# Interface mutations in a minibinder against a Cytophagales protein-glutamate methylesterase

The target is a protein-glutamate methylesterase from Cytophagales, and the sequence used may represent a single domain of it. Its binding site consists of several loops and adjoining helices, which a 94-residue minibinder meets with helix 3, helix 4 and the loop between them.

Target sequence: MIKSSKIVVMGGSWGGLQASLSVLKELPATYPIPIVLVLHRLRNFEGSLPELYDSKTLLKAVEVDEKEEALPGHVYLAPSNYHVLLEKDQTFSLDDSELENYSRPAIDVTFTSAADVYGSNTIGILLSGASRDGSAGLKYISDRGGTVVVQDPAEAELDTMPLAAIDQVPDGEIMNLEQIQAYLLSLT

Starting binder sequence: MTLEEYEKEFLRLDPRAKGFLESIRKVYDESIAEFGEAFAPSFLKVLRAALNEFIDDLGETPFPIWLAEFMDYYYLAVWLFKKEMERKEEERRR

Predicted starting complex, target first:
């Protein structure tokens, strides 16, 4: 596959799993932009998020590993207990440094690193969640000319995360899940 | 362990867990009403994972974040349970 000039970075917590599935379910297997998904996770829970996303979407779901390339047609899931970073050669690295916003993986860490690599071609999407994680990362994306999308707080299972993002990036696009899916499809 | 034993352990570690546990009990009761007693082990696996992570965290993470993470893994547990029930029904028909 040919590497993309763009990246979608998506984050959430409670309600974020179901919201992300809703957004991703209709994207084609040949979707031209790599998607990185950072969900807050319980460590060592039995059951596989990649299996769920493979069953519910047409994308290839992969739990991120060190030095793996960010390629089209994939959704890359941040693993438990590691921060996921994008490197300049568009590969991933894993970082077991301190918790950020009470989380590892942290949404802010991935969003910030993606913006450093992809600049204005970074598309940041923040979904339902219970913390402020992701809002600073979206601000960082916006400051570098990237696109900021926030799930409509009226729709979100927990609006803390969307509201914090709106407060931090008031010029960001507010979309319900159907609109986010349509937006991503429009990028093909 | 039973649900009551898990509840006791959370409260022993942090008395501020009361609100979280009230939410957990409500979700448990609803899940048993919907899926039956056969679902109880699946629910308790999520609760066990949450307790283990809470012990490792030493009370640093606020309870709204714990509840949010619990509910996403609860969704996964329900999905896995339904998938297993479908598999058993298909095997019964063959």
């Amino acid at each position: 596959m040919i590497k993309s000039s763009k990246i979608v970075v998506m984050g959430g917590s409670w309600g974020g799993l179901q919201a992300s599935l809703s957004v991703l379910k209709e994207l084609p297997a040949t979707y031209p932009i790599p998607i990185v998904l950072v969900l807050h996770r319980l460590r060592n829970f039995e059951g596989s998020l990649p299996e769920l996303y493979d069953s519910k979407t047409l994308l290839k779901a992969v739990e991120v590993d060190e030095k793996e390339e960010a390629l089209p047609g994939h959704v890359y899931l941040a693993p438990s207990n590691y921060h996921v970073l994008l490197e300049k050669d568009q590969t991933f690295s894993l970082d077991d440094s301190e918790l950020e916003n009470y989380s590892r993986p942290a949404i802010d860490v991935t969003f910030t690193s993606a913006a450093d690599v992809y600049g204005s071609n970074t598309i940041g999407i923040l979904l339902s969640g219970a913390s402020r994680d992701g809002s600073a990362g979206l601000k960082y994306i916006s400051d570098r000319g990237g696109t900021v999308v926030v799930q409509d707080p009226a729709e979100a299972e927990l609006d803390t995360m969307p509201l914090a993002a709106i407060d931090q990036v008031p010029d960001g696009e507010i979309m319900n899940l159907e609109q986010i899916q349509a937006y991503l499809l429009s990028l093909t | 362990m039973t649900l009551e034993e898990y509840e006791k352990e959370f409260l022993r570690l942090d008395p501020r867990a009361k609100g979280f546990l009230e939410s957990i009990r409500k979700v448990y009761d609803e899940s048993i009403a919907e899926f039956g007693e056969a679902f109880a082990p699946s629910f308790l696996k999520v609760l066990r994972a949450a307790l283990n992570e809470f012990i490792d965290d030493l009370g640093e993470t606020p309870f709204p974040i714990w509840l949010a993470e619990f509910m996403d893994y609860y969704y996964l547990a329900v999905w896995l349970f339904k998938k297993e029930m479908e598999r058993k029904e298909e095997e019964r028909r063959r």

The target loop running from His40 to Ser48 faces both binder helices. Target Trp14, Leu17 and Glu51 lie along helix 4, and target Tyr102 meets the connecting loop. All structures and binding outcomes described here come from computation, not experiment. Each mutant is made from and compared with the working design, the best sequence up to that point.

## Binder helices at the target's His40–Ser48 loop

Y73T replaces a helix 4 tyrosine that hydrogen-bonds to target Arg41 and rests against Arg41, Leu42 and Phe45. The predicted result is that binding improves greatly, and the mutant becomes the working design. Thr73 still touches target Leu42 and Phe45 and now hydrogen-bonds to the Leu42 backbone. Elsewhere, binder Asp57 gains a salt bridge to target Arg43. A short hydroxyl-bearing side chain probably lets the loop settle against the helix while satisfying a main-chain polar group.

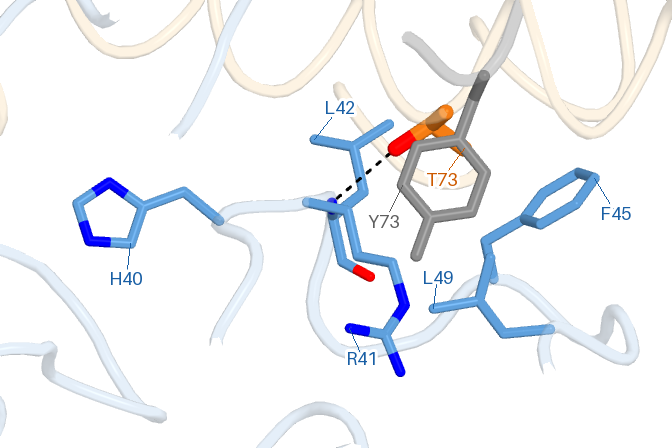
Y73T, with the old side chain in gray, the new one in orange, and target His40, Arg41, Leu42, Phe45 and Leu49 in blue. These views use one predicted model apiece and draw its polar contacts as dashes; the text follows the consensus of the predictions, so the two can differ.

E53F and P62F are made together. Binder Glu53, on helix 3, contacts target Leu42 and holds Arg43 through a salt bridge and a backbone hydrogen bond, while binder Pro62 lies against target Tyr102. This mutant's modelled binding is far weaker than that of the working design, and it is set aside. No reliable pose emerges. Phenylalanine cannot supply the glutamate's polar bonds, and removing proline may loosen the connecting loop, but the two effects cannot be separated.

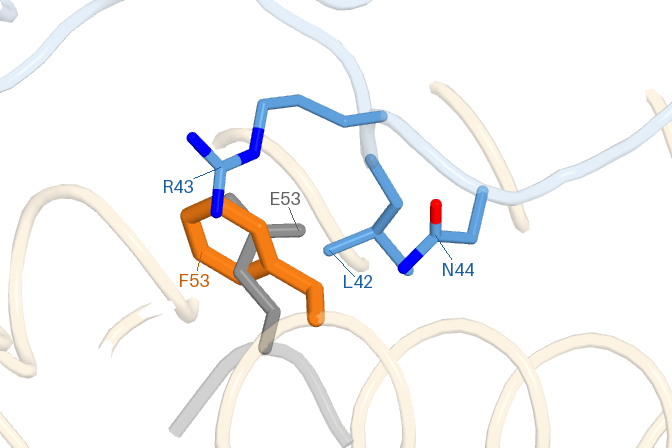
E53F beside target Leu42, Arg43 and Asn44.

E53D shortens the same Arg43-bound glutamate and comes with Y75E, which replaces a helix 4 tyrosine touching target Gln18. The predicted affinity of this mutant comes out ahead, and both mutations are carried forward. Asp53 gives up the salt bridge but hydrogen-bonds to the backbone of target Arg43 and Asn44 and to the Asn44 side chain. Binder Asn52 and Asp56 also gain contact with target Asn44, whereas Glu75 only grazes target Leu17 and Gln18. The shorter carboxylate plausibly draws the loop closer to helix 3, although neither mutation is tested alone.

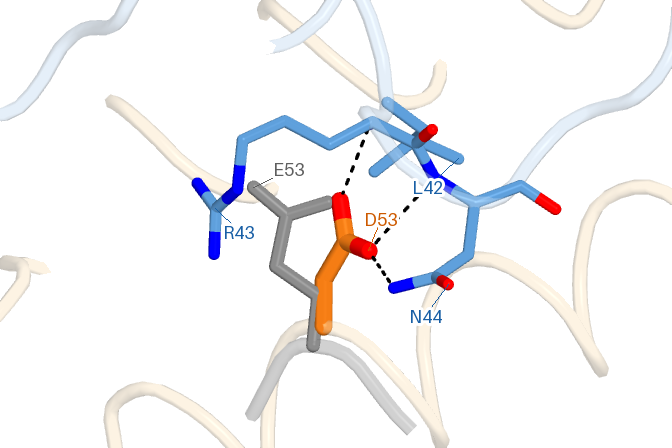
E53D beside target Leu42, Arg43 and Asn44.

N52H alters the helix 3 asparagine that now rests on target Asn44. Given this mutation, the binder is expected to bind about as well as before, so Asn52 stays. His52 touches the same target residue, and its ring apparently adds nothing useful.

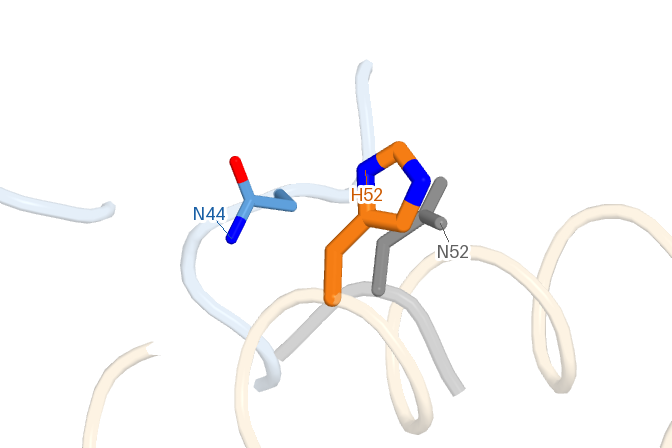
N52H next to target Asn44.

## Helix 4, its neighbors and the target loops around Trp14 and Phe45

D72R reverses the charge of a helix 4 aspartate that contacts target Ser13. For this mutant, computed binding deteriorates sharply, and Asp72 is retained. Arg72 reaches target Ser13, Trp14 and Leu39 and hydrogen-bonds to the His40 backbone, but its positive charge sits close to target Arg41. Binder Glu69 also loses contact with target His40 and Arg41. Crowding and repulsion probably outweigh the added contacts.

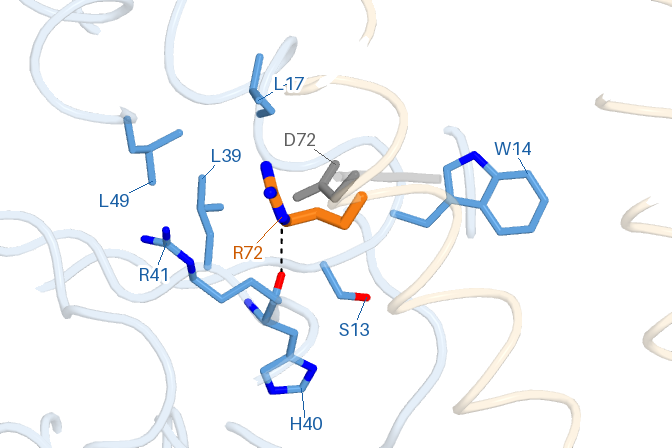
D72R among target Ser13, Trp14, Leu39, His40 and Arg41.

T73F puts a ring in place of the binder threonine that touches target Phe45 and bonds to the Leu42 backbone. The mutant's predicted binding is much weaker than that of the working design, which keeps Thr73. Phe73 lies against target Arg41, Leu42 and Phe45 without the backbone bond. Binder Ala50 and Trp66 come away from target Leu42, and binder Leu80 from target Phe45, although binder Asp72 gains backbone bonds to target Gly15 and Leu17. Since tyrosine also fares far worse than threonine, an aromatic ring here likely props the surfaces apart.

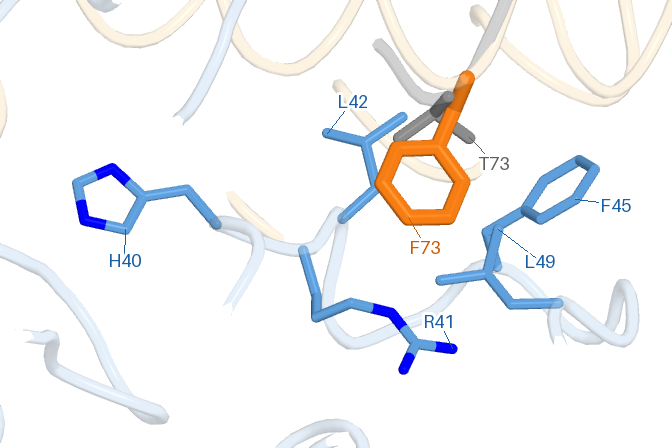
T73F with target His40, Arg41, Leu42, Phe45 and Leu49.

A49G and L76K change two nonpolar binder residues. Ala49 on helix 3 touches target Leu42, Asn44 and Phe45, and Leu76 on helix 4 touches target Phe45, Gly47 and Leu49. Set against the working design, modelled affinity falls far behind, and neither mutation is kept. The mutant cannot be placed on the target with confidence. Glycine may remove packing and destabilize the helix, and lysine may bury a charge in a hydrophobic patch; either could be responsible.

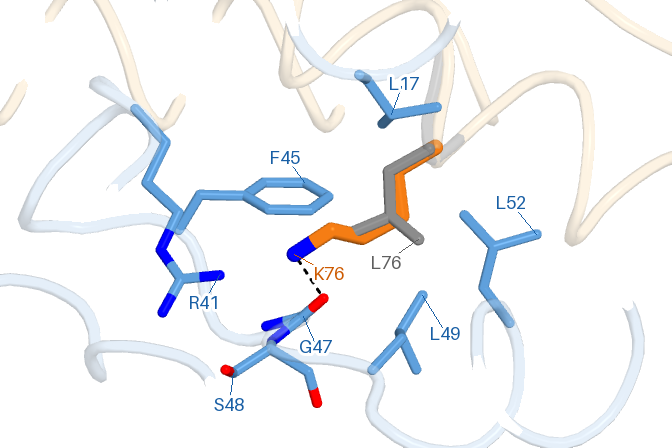
L76K with nearby target residues, including Phe45, Gly47, Leu49 and Leu52.

E60K reverses a charge in the loop before helix 4, where binder Glu60 only brushes target Tyr102. With this mutation the binder will likely bind no differently, and it is not adopted. Lys60 is equally marginal to the interface, which probably explains the indifference.

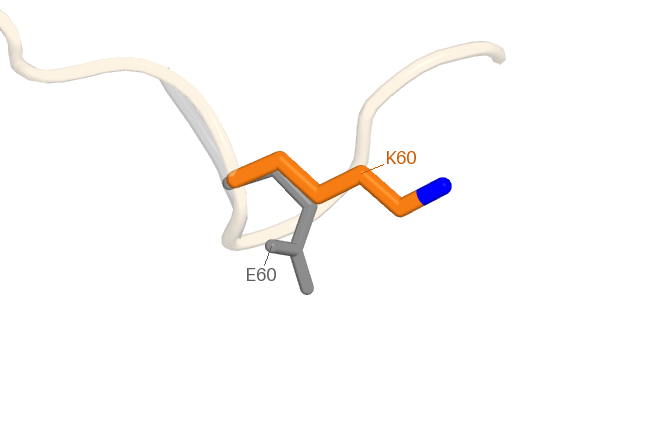
E60K, with no target residue close enough to be drawn.

L80Y enlarges a helix 4 leucine that lies against target Phe45. The prediction is that binding holds steady, and Leu80 remains. Tyr80 exchanges that contact for a hydrogen bond to the backbone of target Ser48, so the gain and loss may roughly cancel.

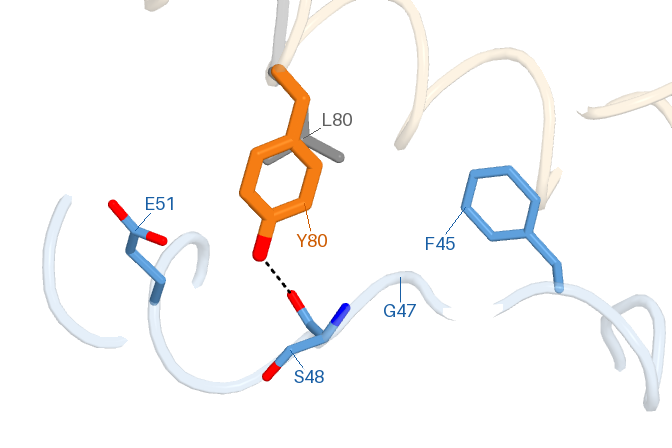
L80Y near target Phe45, Gly47, Ser48 and Glu51.

D72H returns to the binder aspartate beside target Ser13. Computed binding for this mutant is weaker than that of the working design, and the mutation is dropped. His72 contacts target Leu17, Leu39, His40 and Arg41 but makes no hydrogen bond to them. The ring may be too bulky for this space, covering polar groups without pairing with them.

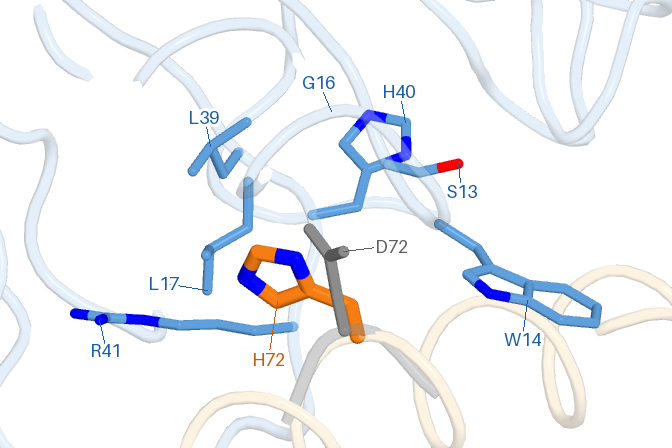
D72H among target Ser13, Leu17, Leu39, His40 and Arg41.

D72T replaces the same aspartate, still touching target Ser13, with a small neutral residue. Its predicted affinity comes out ahead, and the mutation joins the working design. Thr72 hydrogen-bonds to the backbone of target Ser13, Trp14 and His40 and rests against Leu17 and Arg41. A hydroxyl can both donate and accept hydrogen bonds, which suits a position between two stretches of target backbone. Taken with the arginine and histidine results, this suggests that the site rewards hydrogen bonding from a compact side chain.

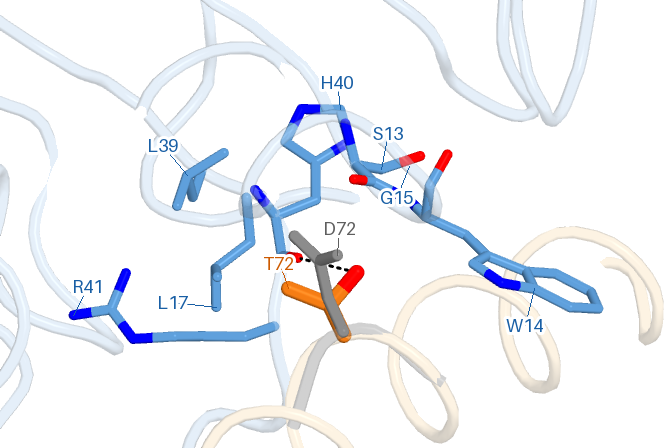
D72T among target Ser13, Trp14, Leu17, His40 and Arg41.

## Helix 3 and the connecting loop

K45I and V46Y alter adjacent helix 3 residues: binder Lys45 skims target Phe45, and binder Val46 sits against it. Given both, the binder is expected to bind far worse, and the pair is discarded. Ile45 has no persistent target contact, Tyr46 hardly reaches target Leu42, and binder Ala49 and Glu69 both lose their contact with Leu42. The larger tyrosine may displace the target loop, though a contribution from K45I cannot be excluded.

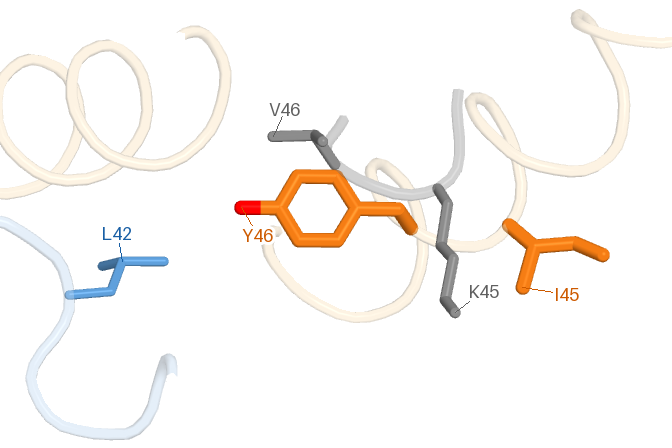
V46Y and K45I near target Leu42, with the old binder superimposed on the new pose.

E60K is now made in the design carrying Thr72, where binder Glu60 still lies at the fringe of target Tyr102. Modelled binding again holds steady, and Glu60 stays. The lysine makes only the same glancing contact, consistent with a position that faces mostly solvent.

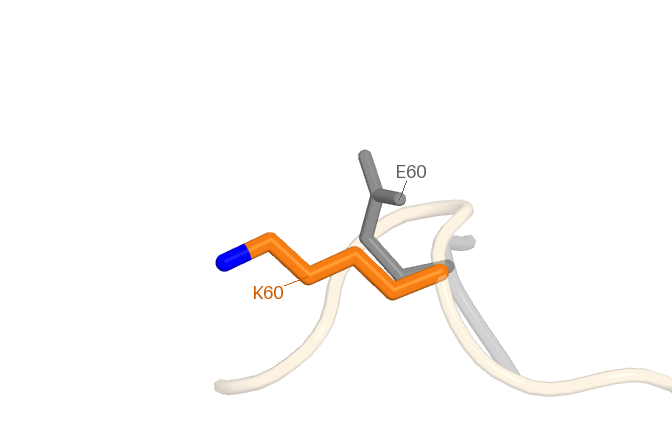
E60K, with no target residue within drawing range.

D56E lengthens a helix 3 aspartate that hydrogen-bonds to target Asn44. This mutant's predicted binding is on par with that of the working design, which is left unchanged. Glu56 keeps the hydrogen bond and adds a salt bridge to target Arg43. The ion pair may bring little because it competes with water and restrains a more flexible side chain.

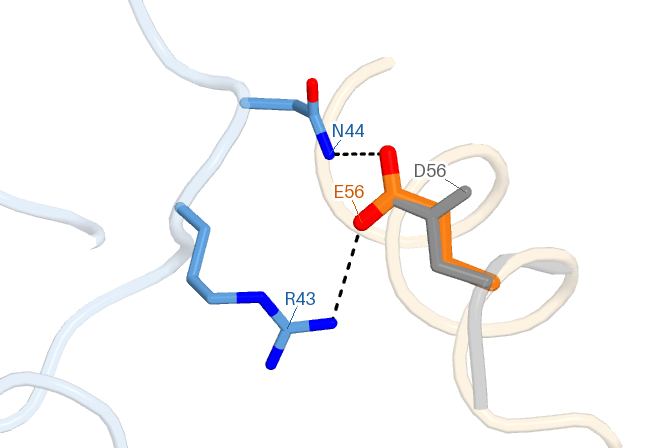
D56E beside target Arg43 and Asn44.

V46F and D53L are combined on helix 3. Binder Val46 touches target Phe45, and binder Asp53 hydrogen-bonds to target Arg43 and Asn44. The computed affinity of the pair comes out far behind, so neither is carried forward. Phe46 still meets target Phe45 and Leu53 meets target Leu42 and Asn44, but the aspartate's hydrogen bonds are gone. Binder Ala49 also separates from target Leu42, Asn44 and Phe45. Lost polar anchoring, added bulk or both probably lift the helix from the loop.

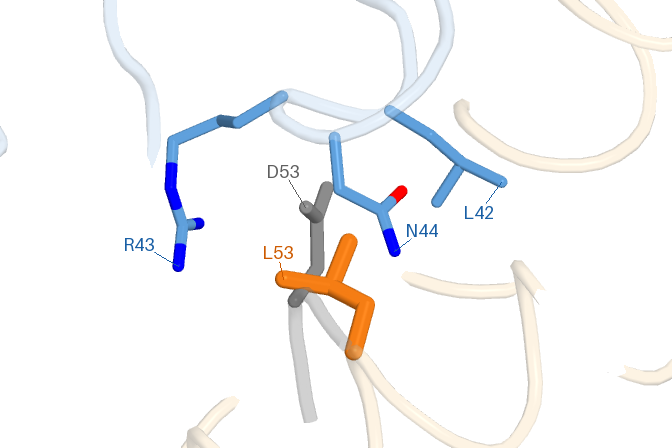
D53L beside target Leu42, Arg43 and Asn44.

## Binder charges near target Glu51 and Tyr102

E60D shortens the binder loop residue that brushes target Tyr102, and the accompanying K83E reverses a helix 4 lysine that forms a salt bridge with target Glu51. With both mutations, the binder is predicted to bind much as before, and neither is adopted. Asp60 remains peripheral, and Glu83 has no stable contact with the target. The lost salt bridge therefore seems to contribute little, unless E60D offsets its loss.

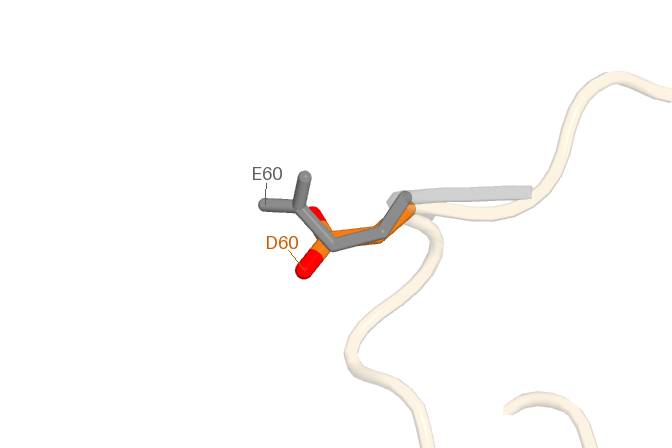
E60D, with no target residue near enough to appear.

E69N replaces a helix 4 glutamate that contacts target His40, Arg41 and Leu42 and hydrogen-bonds to target Ser103. The modelled result is that binding stays about level, and Glu69 is retained. Asn69 touches only target Arg41 and Leu42, suggesting that the charge and the Ser103 bond are dispensable.

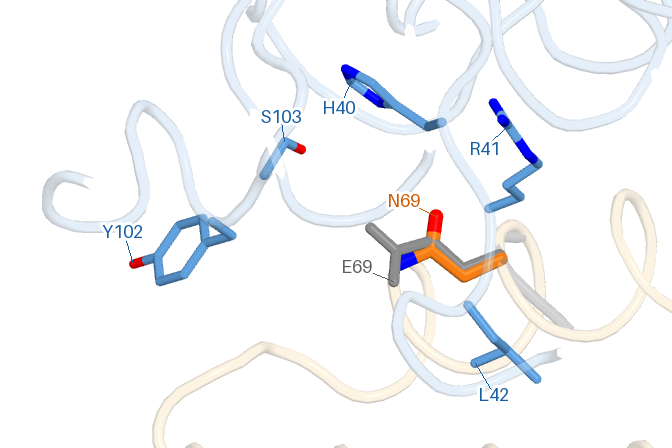
E69N with target His40, Arg41, Leu42, Tyr102 and Ser103.

## The whole interface

The best design of the series carries Y73T, E53D, Y75E and D72T. Its predicted binding is far better than that of the starting binder, and its interface is modelled with confidence.

Final binder sequence: MTLEEYEKEFLRLDPRAKGFLESIRKVYDESIAEFGEAFAPSFLKVLRAALNDFIDDLGETPFPIWLAEFMTTYELAVWLFKKEMERKEEERRR

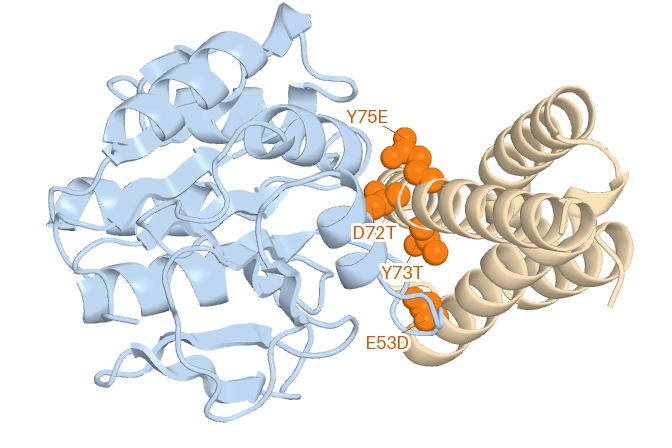
The final complex, with the target in pale blue, the binder in pale orange and the side chains that differ from the start as orange spheres.

The predictions favor short polar side chains that hydrogen-bond to the backbone of the target's loops. The clearest cases are threonine at binder position 73, bonded to target Leu42, and threonine at 72, bridging target Ser13, Trp14 and His40. Aspartate at binder position 53, bonded to target Arg43 and Asn44, fits the same pattern, although its evidence comes from paired mutations.

Around these anchors, the favored designs keep aliphatic residues against target Leu42 and Phe45, notably binder Val46, Ala49 and Leu76, each varied only in pairs. Binder Pro62 and Ile65 cover target Tyr102, and binder Leu67 and Met71 cover target Trp14, but their individual contributions are untested. Binder positions 52, 56, 60, 69, 80 and 83 tolerate the substitutions tried, and peripheral salt bridges appear to matter little.

The predictions disfavor aromatic rings at binder position 73 and bulky or positively charged residues at 72. With less certainty, they also argue against large hydrophobic residues at 53, aromatics at 46 or 62, glycine at 49 and a charge at 76.